User: The target is a Nudix hydrolase domain-containing protein from unclassified Candidatus Dependentiae.

Target sequence: MPNLPDKNCRIGVYGVLIKDNRILMVKTQSGDRLVYNFPGGGIEPNESLEDSLVRECQEEIGAIVTVEKLIFFSQKLYTHSNFPGICSFYIYYEINCNGPIDAAKQGAKWFDLNALPLDQMLDADLEFVQFLKQKSTNSSHY

Starting minibinder: SDDAGVKQSITFTKDGDKQRLDASVEVKDEDGVNAFAKPLLKRLGELQKEFRENGKEDDLPDLVFLFIQAMLALAKAYREGRPLKVTLEA

A model of the two together, with the target as the first chain:
């Protein structure tokens, strides 16, 4: 049976940048795999969630972003792939960027929303993109 | 979207080592769920800062866990078509 720690949970905050039906993702090491996720990371003790996300985007993709609305958060806890004794909980904010993005910094890559790299994504991010897919279908009246 | 007349509350209390979080809200769509999640996360950030400034770092895991449980309960209440009303303790 999985040995999740009783109350050792971490919150990750991630930026969702969508332009022209494409979403920006970054490469991340997860155990012995390289996967795609979103710019962001664990929250810092002395930062708001939004400030942490702004800092992470600058560090990872060289981008000056504005943090827009919270659009999704994990509907269950996940076991952290690099730290099996830690539960993870993920929060996703819409972000906007009018300036340059340094795609080379962390292998940043634009993916078509209809051709996401599903076999190279973490389960929490798969939950999120399933939400995006369902939201797009339900709101297509506009 | 219109939060006039929307009843929502977030109340955190700490008595010694015991932490308690009471949360209530009625939400009608996913935008409303996310709109209530924002003040929950803001309150968590404020409390984390307060705990660190007052030397209560050992209590942070319980605090984070309570707020994560409140977020999960919010999502569940919405999926089940009822208001959120929870009391959580650690």
């Amino acid at each position: 049976m999985p040995n999740l720690p009783d109350k050792n949970c971490r919150i990750g905050v991630y930026g969702v940048l969508i332009k022209d039906n494409r979403i920006l993702m970054v490469k991340t090491q997860s155990g012995d795999r390289l996967v795609y996720n979103f710019p962001g990371g664990g929250i810092e003790p002395n930062e708001s969630l939004e400030d942490s996300l702004v800092r992470e985007c600058q560090e990872e993709i060289g981008a000056i972003v504005t943090v827009e609305k919270l659009i999704f958060f994990s509907q269950k806890l996940y076991t952290h792939s690099n730290f099996p004794g830690i539960c993870s909980f993920y929060i996703y904010y819409e972000i906007n960027c009018n300036g340059p993005i340094d795609a080379a910094k962390q292998g940043a890559k634009w993916f078509d929303l209809n051709a996401l790299p599903l076999d190279q994504m973490l389960d929490a991010d798969l939950e999120f993109v399933q939400f995006l897919k369902q939201k797009s279908t339900n709101s297509s009246h506009y | 979207s219109d939060d006039a007349g929307v009843k929502q509350s977030i109340t955190f209390t700490k008595d010694g080592d015991k932490q308690r979080l009471d949360a209530s809200v009625e939400v009608k769509d996913e935008d409303g769920v996310n709109a209530f999640a924002k003040p929950l996360l803001k309150r968590l950030g404020e409390l984390q800062k307060e705990f660190r400034e007052n030397g209560k770092e050992d209590d942070l895991p319980d605090l984070v866990f309570l707020f994560i449980q409140a977020m999960l309960a919010l999502a569940k209440a919405y999926r089940e078509g009822r208001p959120l009303k929870v009391t959580l303790e650690a």

Advisor: All structures and binding outcomes here are computed predictions, not measurements.

User: The first trial is Leu72Ile. In the binder's second helix, Leu72 packs against the target's Gln75, Lys76, Leu77 and Phe89. Which way does affinity move?

Advisor: Predicted affinity stays about level, so the start remains the running best. Isoleucine keeps the same partners, probably because it is similarly sized and hydrophobic.

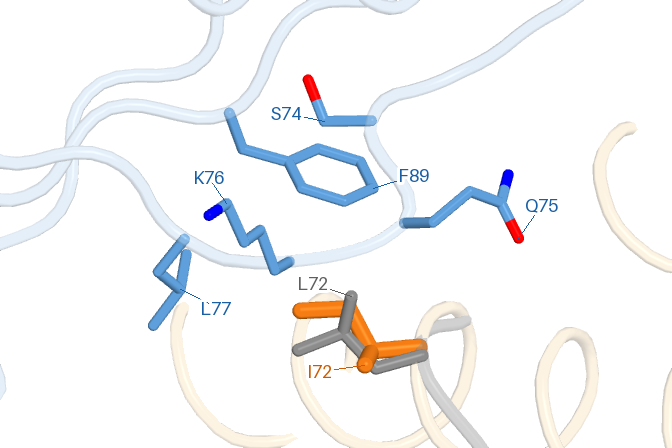
Leu72Ile near target Gln75, Lys76, Leu77 and Phe89, with the old side chain gray, the new one orange and target residues blue. Dashes in these pictures mark polar contacts in a single prediction; the discussion ignores those that don't recur across predictions.

User: Ala37, in the binder's first helix, touches target Phe73. Does Ala37Phe make the binder stick better?

Advisor: No, predicted binding is far worse, and the edit is dropped. No reliable bound arrangement emerges. A ring probably cannot fit where a methyl group meets target Phe73.

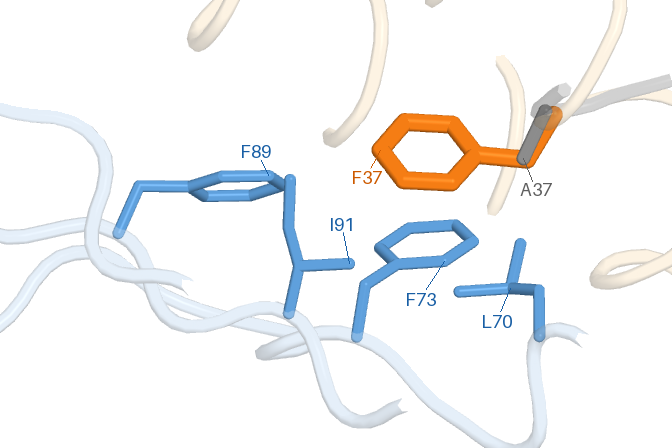
Ala37Phe near target Leu70, Phe73, Phe89 and Ile91.

User: Binder Glu30, in the first helix, rests against target Phe131. Is Glu30Phe affinity-enhancing, affinity-reducing or neutral?

Advisor: Affinity-reducing in the prediction, so it is discarded. Phenylalanine finds no lasting partner, and contacts shift elsewhere. This spot may suit a flexible, polar side chain better.

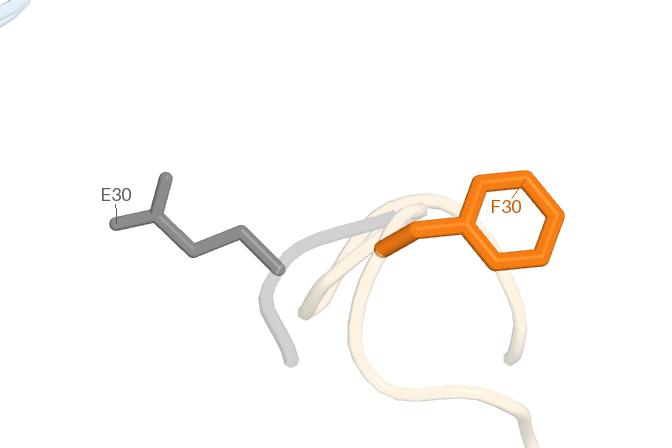
Glu30Phe, with the old binder overlaid on the new pose and no target residue close enough to draw.

User: Say we make Met71Leu in the binder's second helix, where methionine meets target Phe73 and Phe89. Gain, loss or no real change?

Advisor: A predicted gain, giving a new running best. Leucine touches the same two rings, and may fill that space with less flexibility to lose on binding.

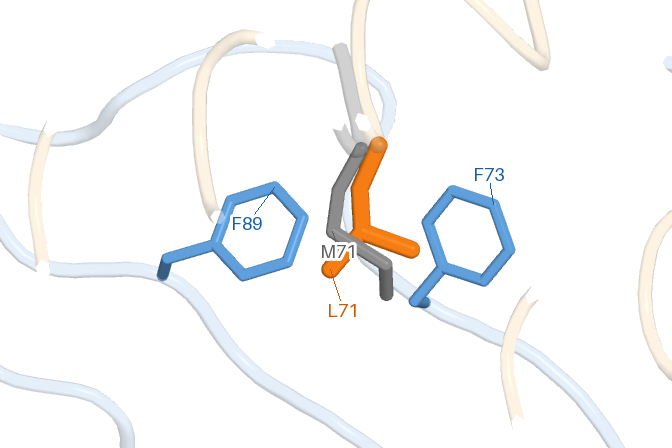
Met71Leu beside target Phe73 and Phe89.

User: Next is Glu30Tyr+Asn34Leu+Leu41Gln+Leu71Val. Binder Glu30 touches target Phe131, and Asn34 hydrogen-bonds to target Ile71's backbone. Binder Leu41 meets target Leu49 and Ile91, while Leu71 meets target Phe73 and Phe89. Where does affinity go?

Advisor: Sharply downward in the prediction, with no trustworthy complex, so the set is rejected. Losing a hydrogen bond and hydrophobic packing could both matter, but no single edit can be blamed.

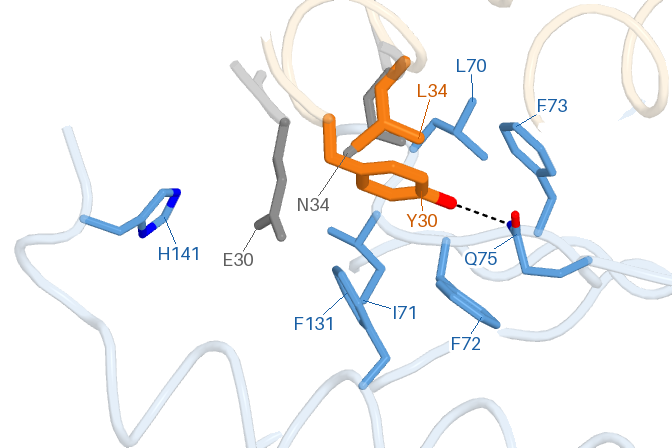
Asn34Leu and Glu30Tyr near target Leu70, Ile71, Phe73 and Phe131.

User: Does Leu41Val+Gln48Glu+Leu74Met+Ala90Glu improve binding? Binder Leu41 sits against target Leu49 and Ile91. Binder Gln48, Leu74 and Ala90 only graze target Ile43, Phe73 and Lys7, respectively.

Advisor: No, predicted binding is much weaker, and none is kept. Val41 trades target Ile91 for Leu70, Met74 has no stable contact, and both glutamates merely brush the target. Valine may be too short, though its effect is not isolated.

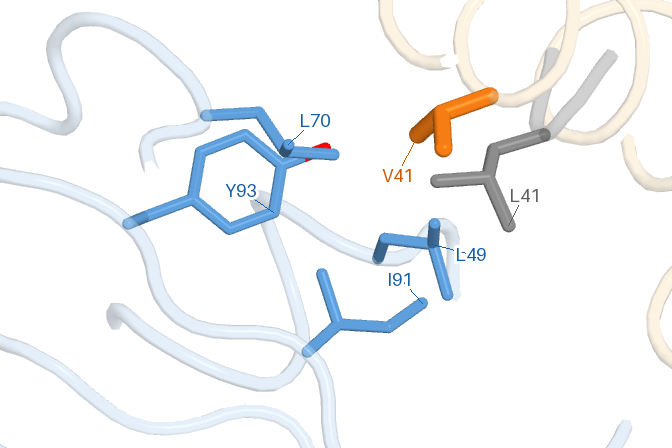
Leu41Val near target Leu49, Leu70, Ile91 and Tyr93.

User: Ala75, in the binder's second helix, leans on target Phe73. How would you classify Ala75Gly?

Advisor: Strongly affinity-enhancing, as modelled, and it becomes the running best. Glycine only skims target Gln75, but binder Glu30 and Asn34 gain target His141 and Tyr142, while two contacts elsewhere lapse. Removing the methyl may let the helices settle against the target's tail.

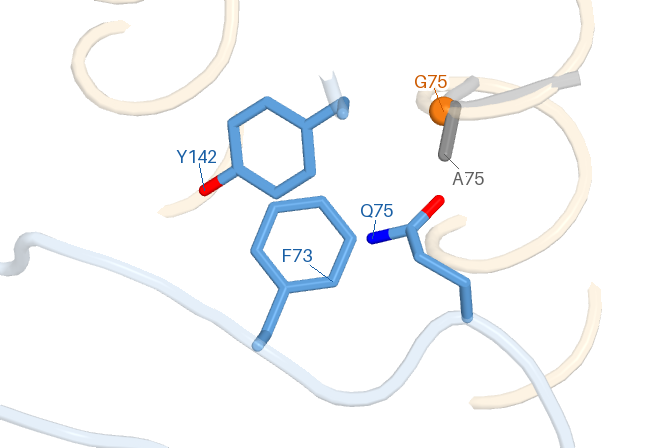
Ala75Gly near target Phe73, Gln75 and Tyr142.

User: Binder Leu72 now touches target Gln75, Lys76 and Phe89. Gain, loss or no change with Leu72Phe?

Advisor: A large predicted loss, so leucine stays. The ring adds target Leu77, but binder Glu30 loses target Phe131, His141 and Tyr142. Since isoleucine is tolerated earlier, the extra bulk probably displaces the binder.

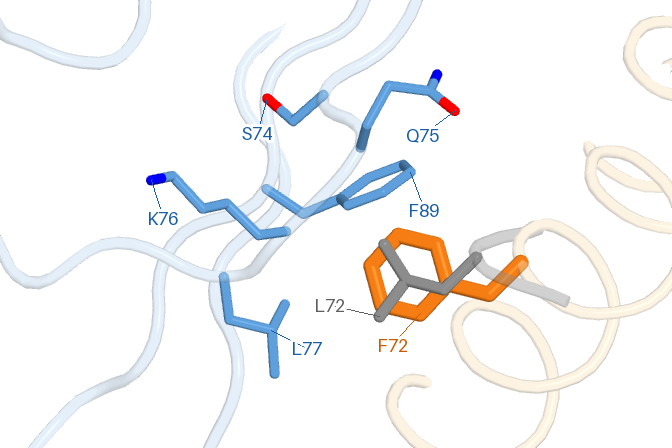
Leu72Phe near target Gln75, Lys76, Leu77 and Phe89.

User: Ile68, in the binder's second helix, contacts target Cys9, Ile11, Leu77 and Phe89. Which way does Ile68Val move affinity?

Advisor: Hardly at all in the prediction, so the running best stands. Valine retains target Ile11 and Phe89, and binder Leu72 picks up target Leu77, perhaps compensating.

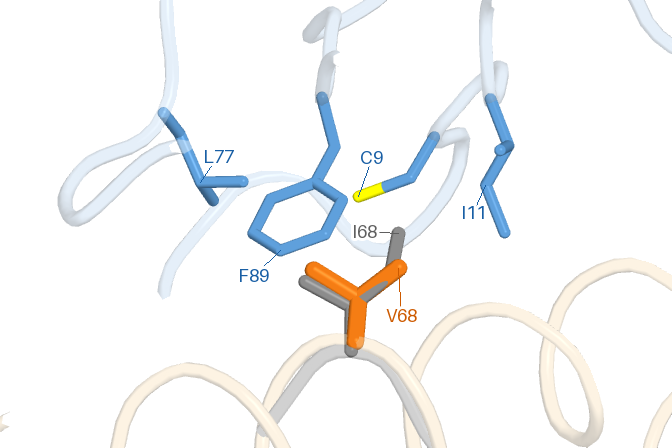
Ile68Val beside target Cys9, Ile11, Leu77 and Phe89.

User: Binder Lys14 and Glu53 have no regular target partners. Binder Val64 touches target Cys9 and Ile11, and Phe65 touches target Lys7. Does Lys14Phe+Glu53Ala+Val64Thr+Phe65Pro bind better?

Advisor: No, it is predicted to bind far worse and is set aside. Thr64 keeps only target Ile11, and the other three make no consistent contact. Proline may distort the second helix, though the edits cannot be separated.

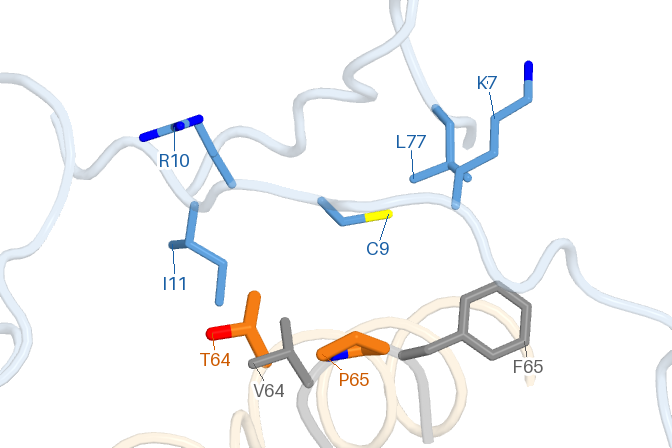
Val64Thr and Phe65Pro near target Lys7, Cys9 and Ile11.

User: Leu74, in the binder's second helix, now packs against target Phe73. Is Leu74Phe enhancing, reducing or neutral?

Advisor: Strongly reducing, by prediction, so it is not kept. Phe74 fails to hold that contact, and binder Glu30 loses target Phe131, His141 and Tyr142. The ring may disturb how the binder's helices sit together.

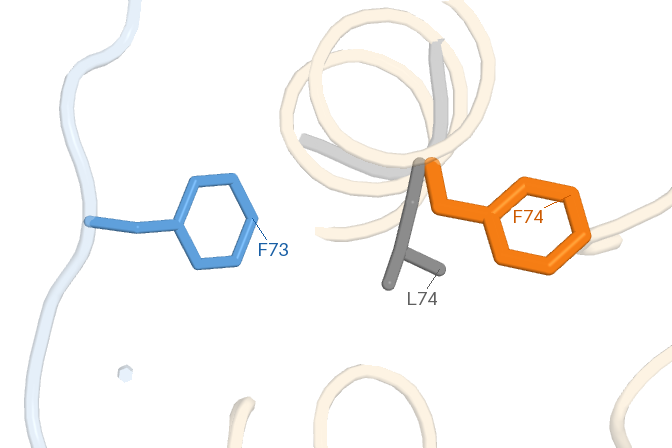
Leu74Phe beside target Phe73.

User: Say we try Asn34Leu+Val64Ile+Ile68Thr+Arg79Glu. Binder Asn34 hydrogen-bonds to target Tyr142 and the backbone of Leu70 and Ile71. Binder Val64 and Ile68 both cover target Cys9 and Ile11, and Arg79 hydrogen-bonds to target Gln75. Gain, loss or neither?

Advisor: A heavy predicted loss, leaving the running best unchanged. Leu34 still packs but forms no hydrogen bonds, Ile64 keeps its partners, Thr68 loses target Cys9 and Ile11, and Glu79 disengages. The missing hydrogen bonds plausibly contribute, but share the suspicion with the other changes.

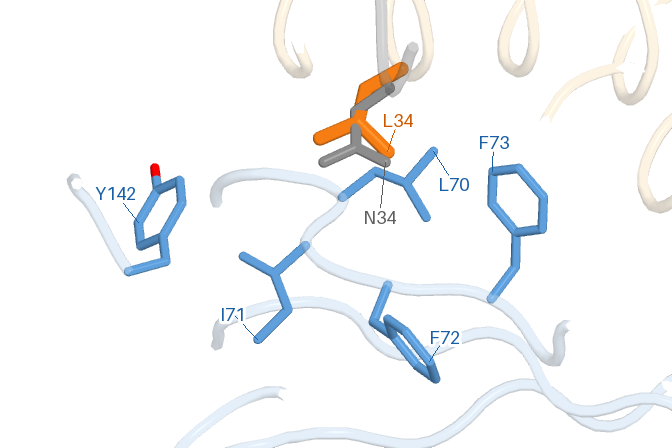
Asn34Leu near target Leu70, Ile71, Phe73 and Tyr142.

User: With binder Asn34 hydrogen-bonded to target Leu70, Ile71 and Tyr142, where does Asn34His take affinity?

Advisor: Upward in the prediction, making a new running best. Histidine preserves those bonds, and binder Phe65 regains target Cys9. A polar ring may fit more snugly, though the contacts barely explain the gain.

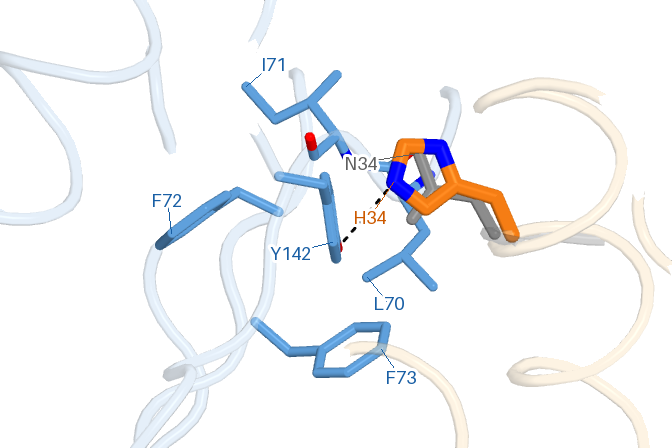
Asn34His near target Leu70, Ile71 and Tyr142.

User: Phe65, in the binder's second helix, lies against target Asp6, Lys7 and Cys9. Does Phe65Asn help binding?

Advisor: No, predicted binding falls steeply, so phenylalanine stays. Asparagine reaches only target Cys9, and binder Glu30 loses target Tyr142. A small polar group probably cannot replace the ring's broad surface.

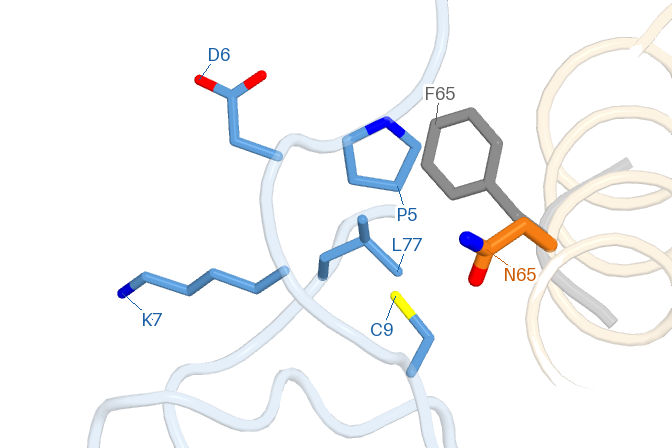
Phe65Asn near target Asp6, Lys7 and Cys9.

User: How would you classify His34Asn+Pro39Lys+Lys42Asp+Gly45Gln, all in the binder's first helix? His34 hydrogen-bonds to target Leu70, Ile71 and Tyr142, while the other three lack lasting target contacts.

Advisor: Affinity-enhancing in the prediction, and all four enter the running best. Gln45 hydrogen-bonds to the backbone of target Glu47 and Leu49, and binder Lys38 gains a salt bridge with target Glu50. Asn34 keeps its bonds to target Ile71 and Tyr142, while Lys39 and Asp42 stay unengaged. The new bonds may help, as may replacing helix-weakening proline and glycine, but no edit earns individual credit.

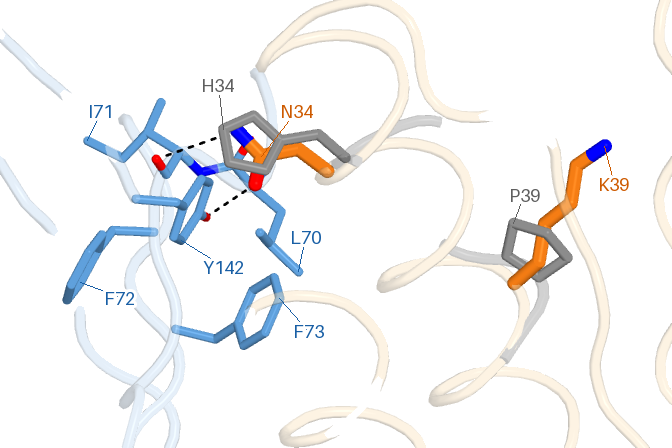
His34Asn and Pro39Lys, with target Leu70, Ile71 and Tyr142.

User: Binder Gln45 bonds to the backbone of target Glu47 and Leu49. Gain, loss or no change with Gln45Arg?

Advisor: No real predicted change, so glutamine stays. Arginine bonds to the backbone of target Glu44 and Glu47 and touches Ile43 and Leu49. This loop seems to accept either long hydrogen-bond donor.

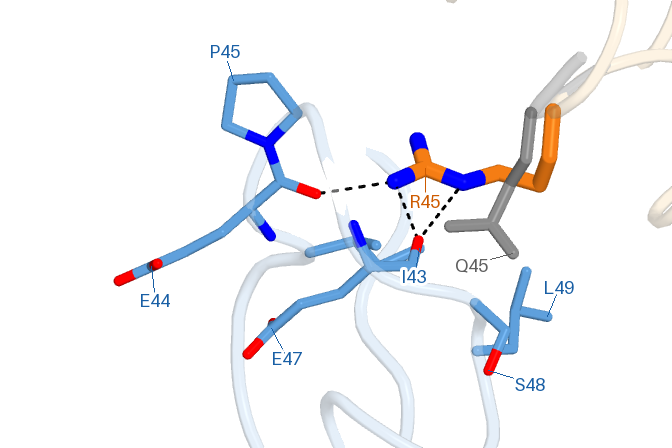
Gln45Arg near target Ile43, Glu44, Glu47 and Leu49.

User: Which design is best overall?

Advisor: The one carrying Pro39Lys+Lys42Asp+Gly45Gln+Met71Leu+Ala75Gly. It has a confidently modelled interface and is predicted to bind far better than the start.

Its sequence: SDDAGVKQSITFTKDGDKQRLDASVEVKDEDGVNAFAKKLLDRLQELQKEFRENGKEDDLPDLVFLFIQALLALGKAYREGRPLKVTLEA

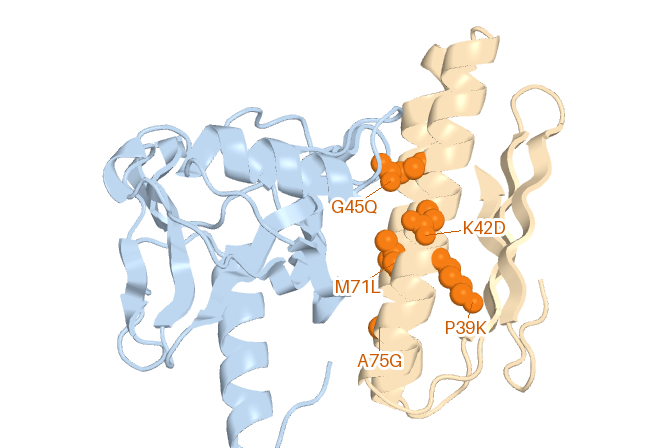
The final complex, with the target pale blue, the binder pale orange and side chains that differ from the start as orange spheres.

User: What does this target want from a binder?

Advisor: The predictions favor two helices covering the target's hydrophobic strand residues, especially Phe73 and Phe89, along with Cys9, Ile11 and Ile91. On the binder, that means small residues at 37 and 75, preferably glycine at 75, and leucine at 41, 71 and 74. Binder position 68 accepts isoleucine or valine, 72 accepts leucine or isoleucine, and 65 favors phenylalanine.

Around that core, they favor polar binder residues: histidine or asparagine at 34 for the target's Ile71 backbone and Tyr142, and glutamine or arginine at 45 for the target loop around Glu47. Binder Glu30 and Lys38 pair with target Lys135 and Glu50.

Avoid phenylalanine at binder positions 30, 37, 72 and 74, and asparagine at 65. Leucine at 34 and proline at 65 are also suspect, though they appear only alongside other edits.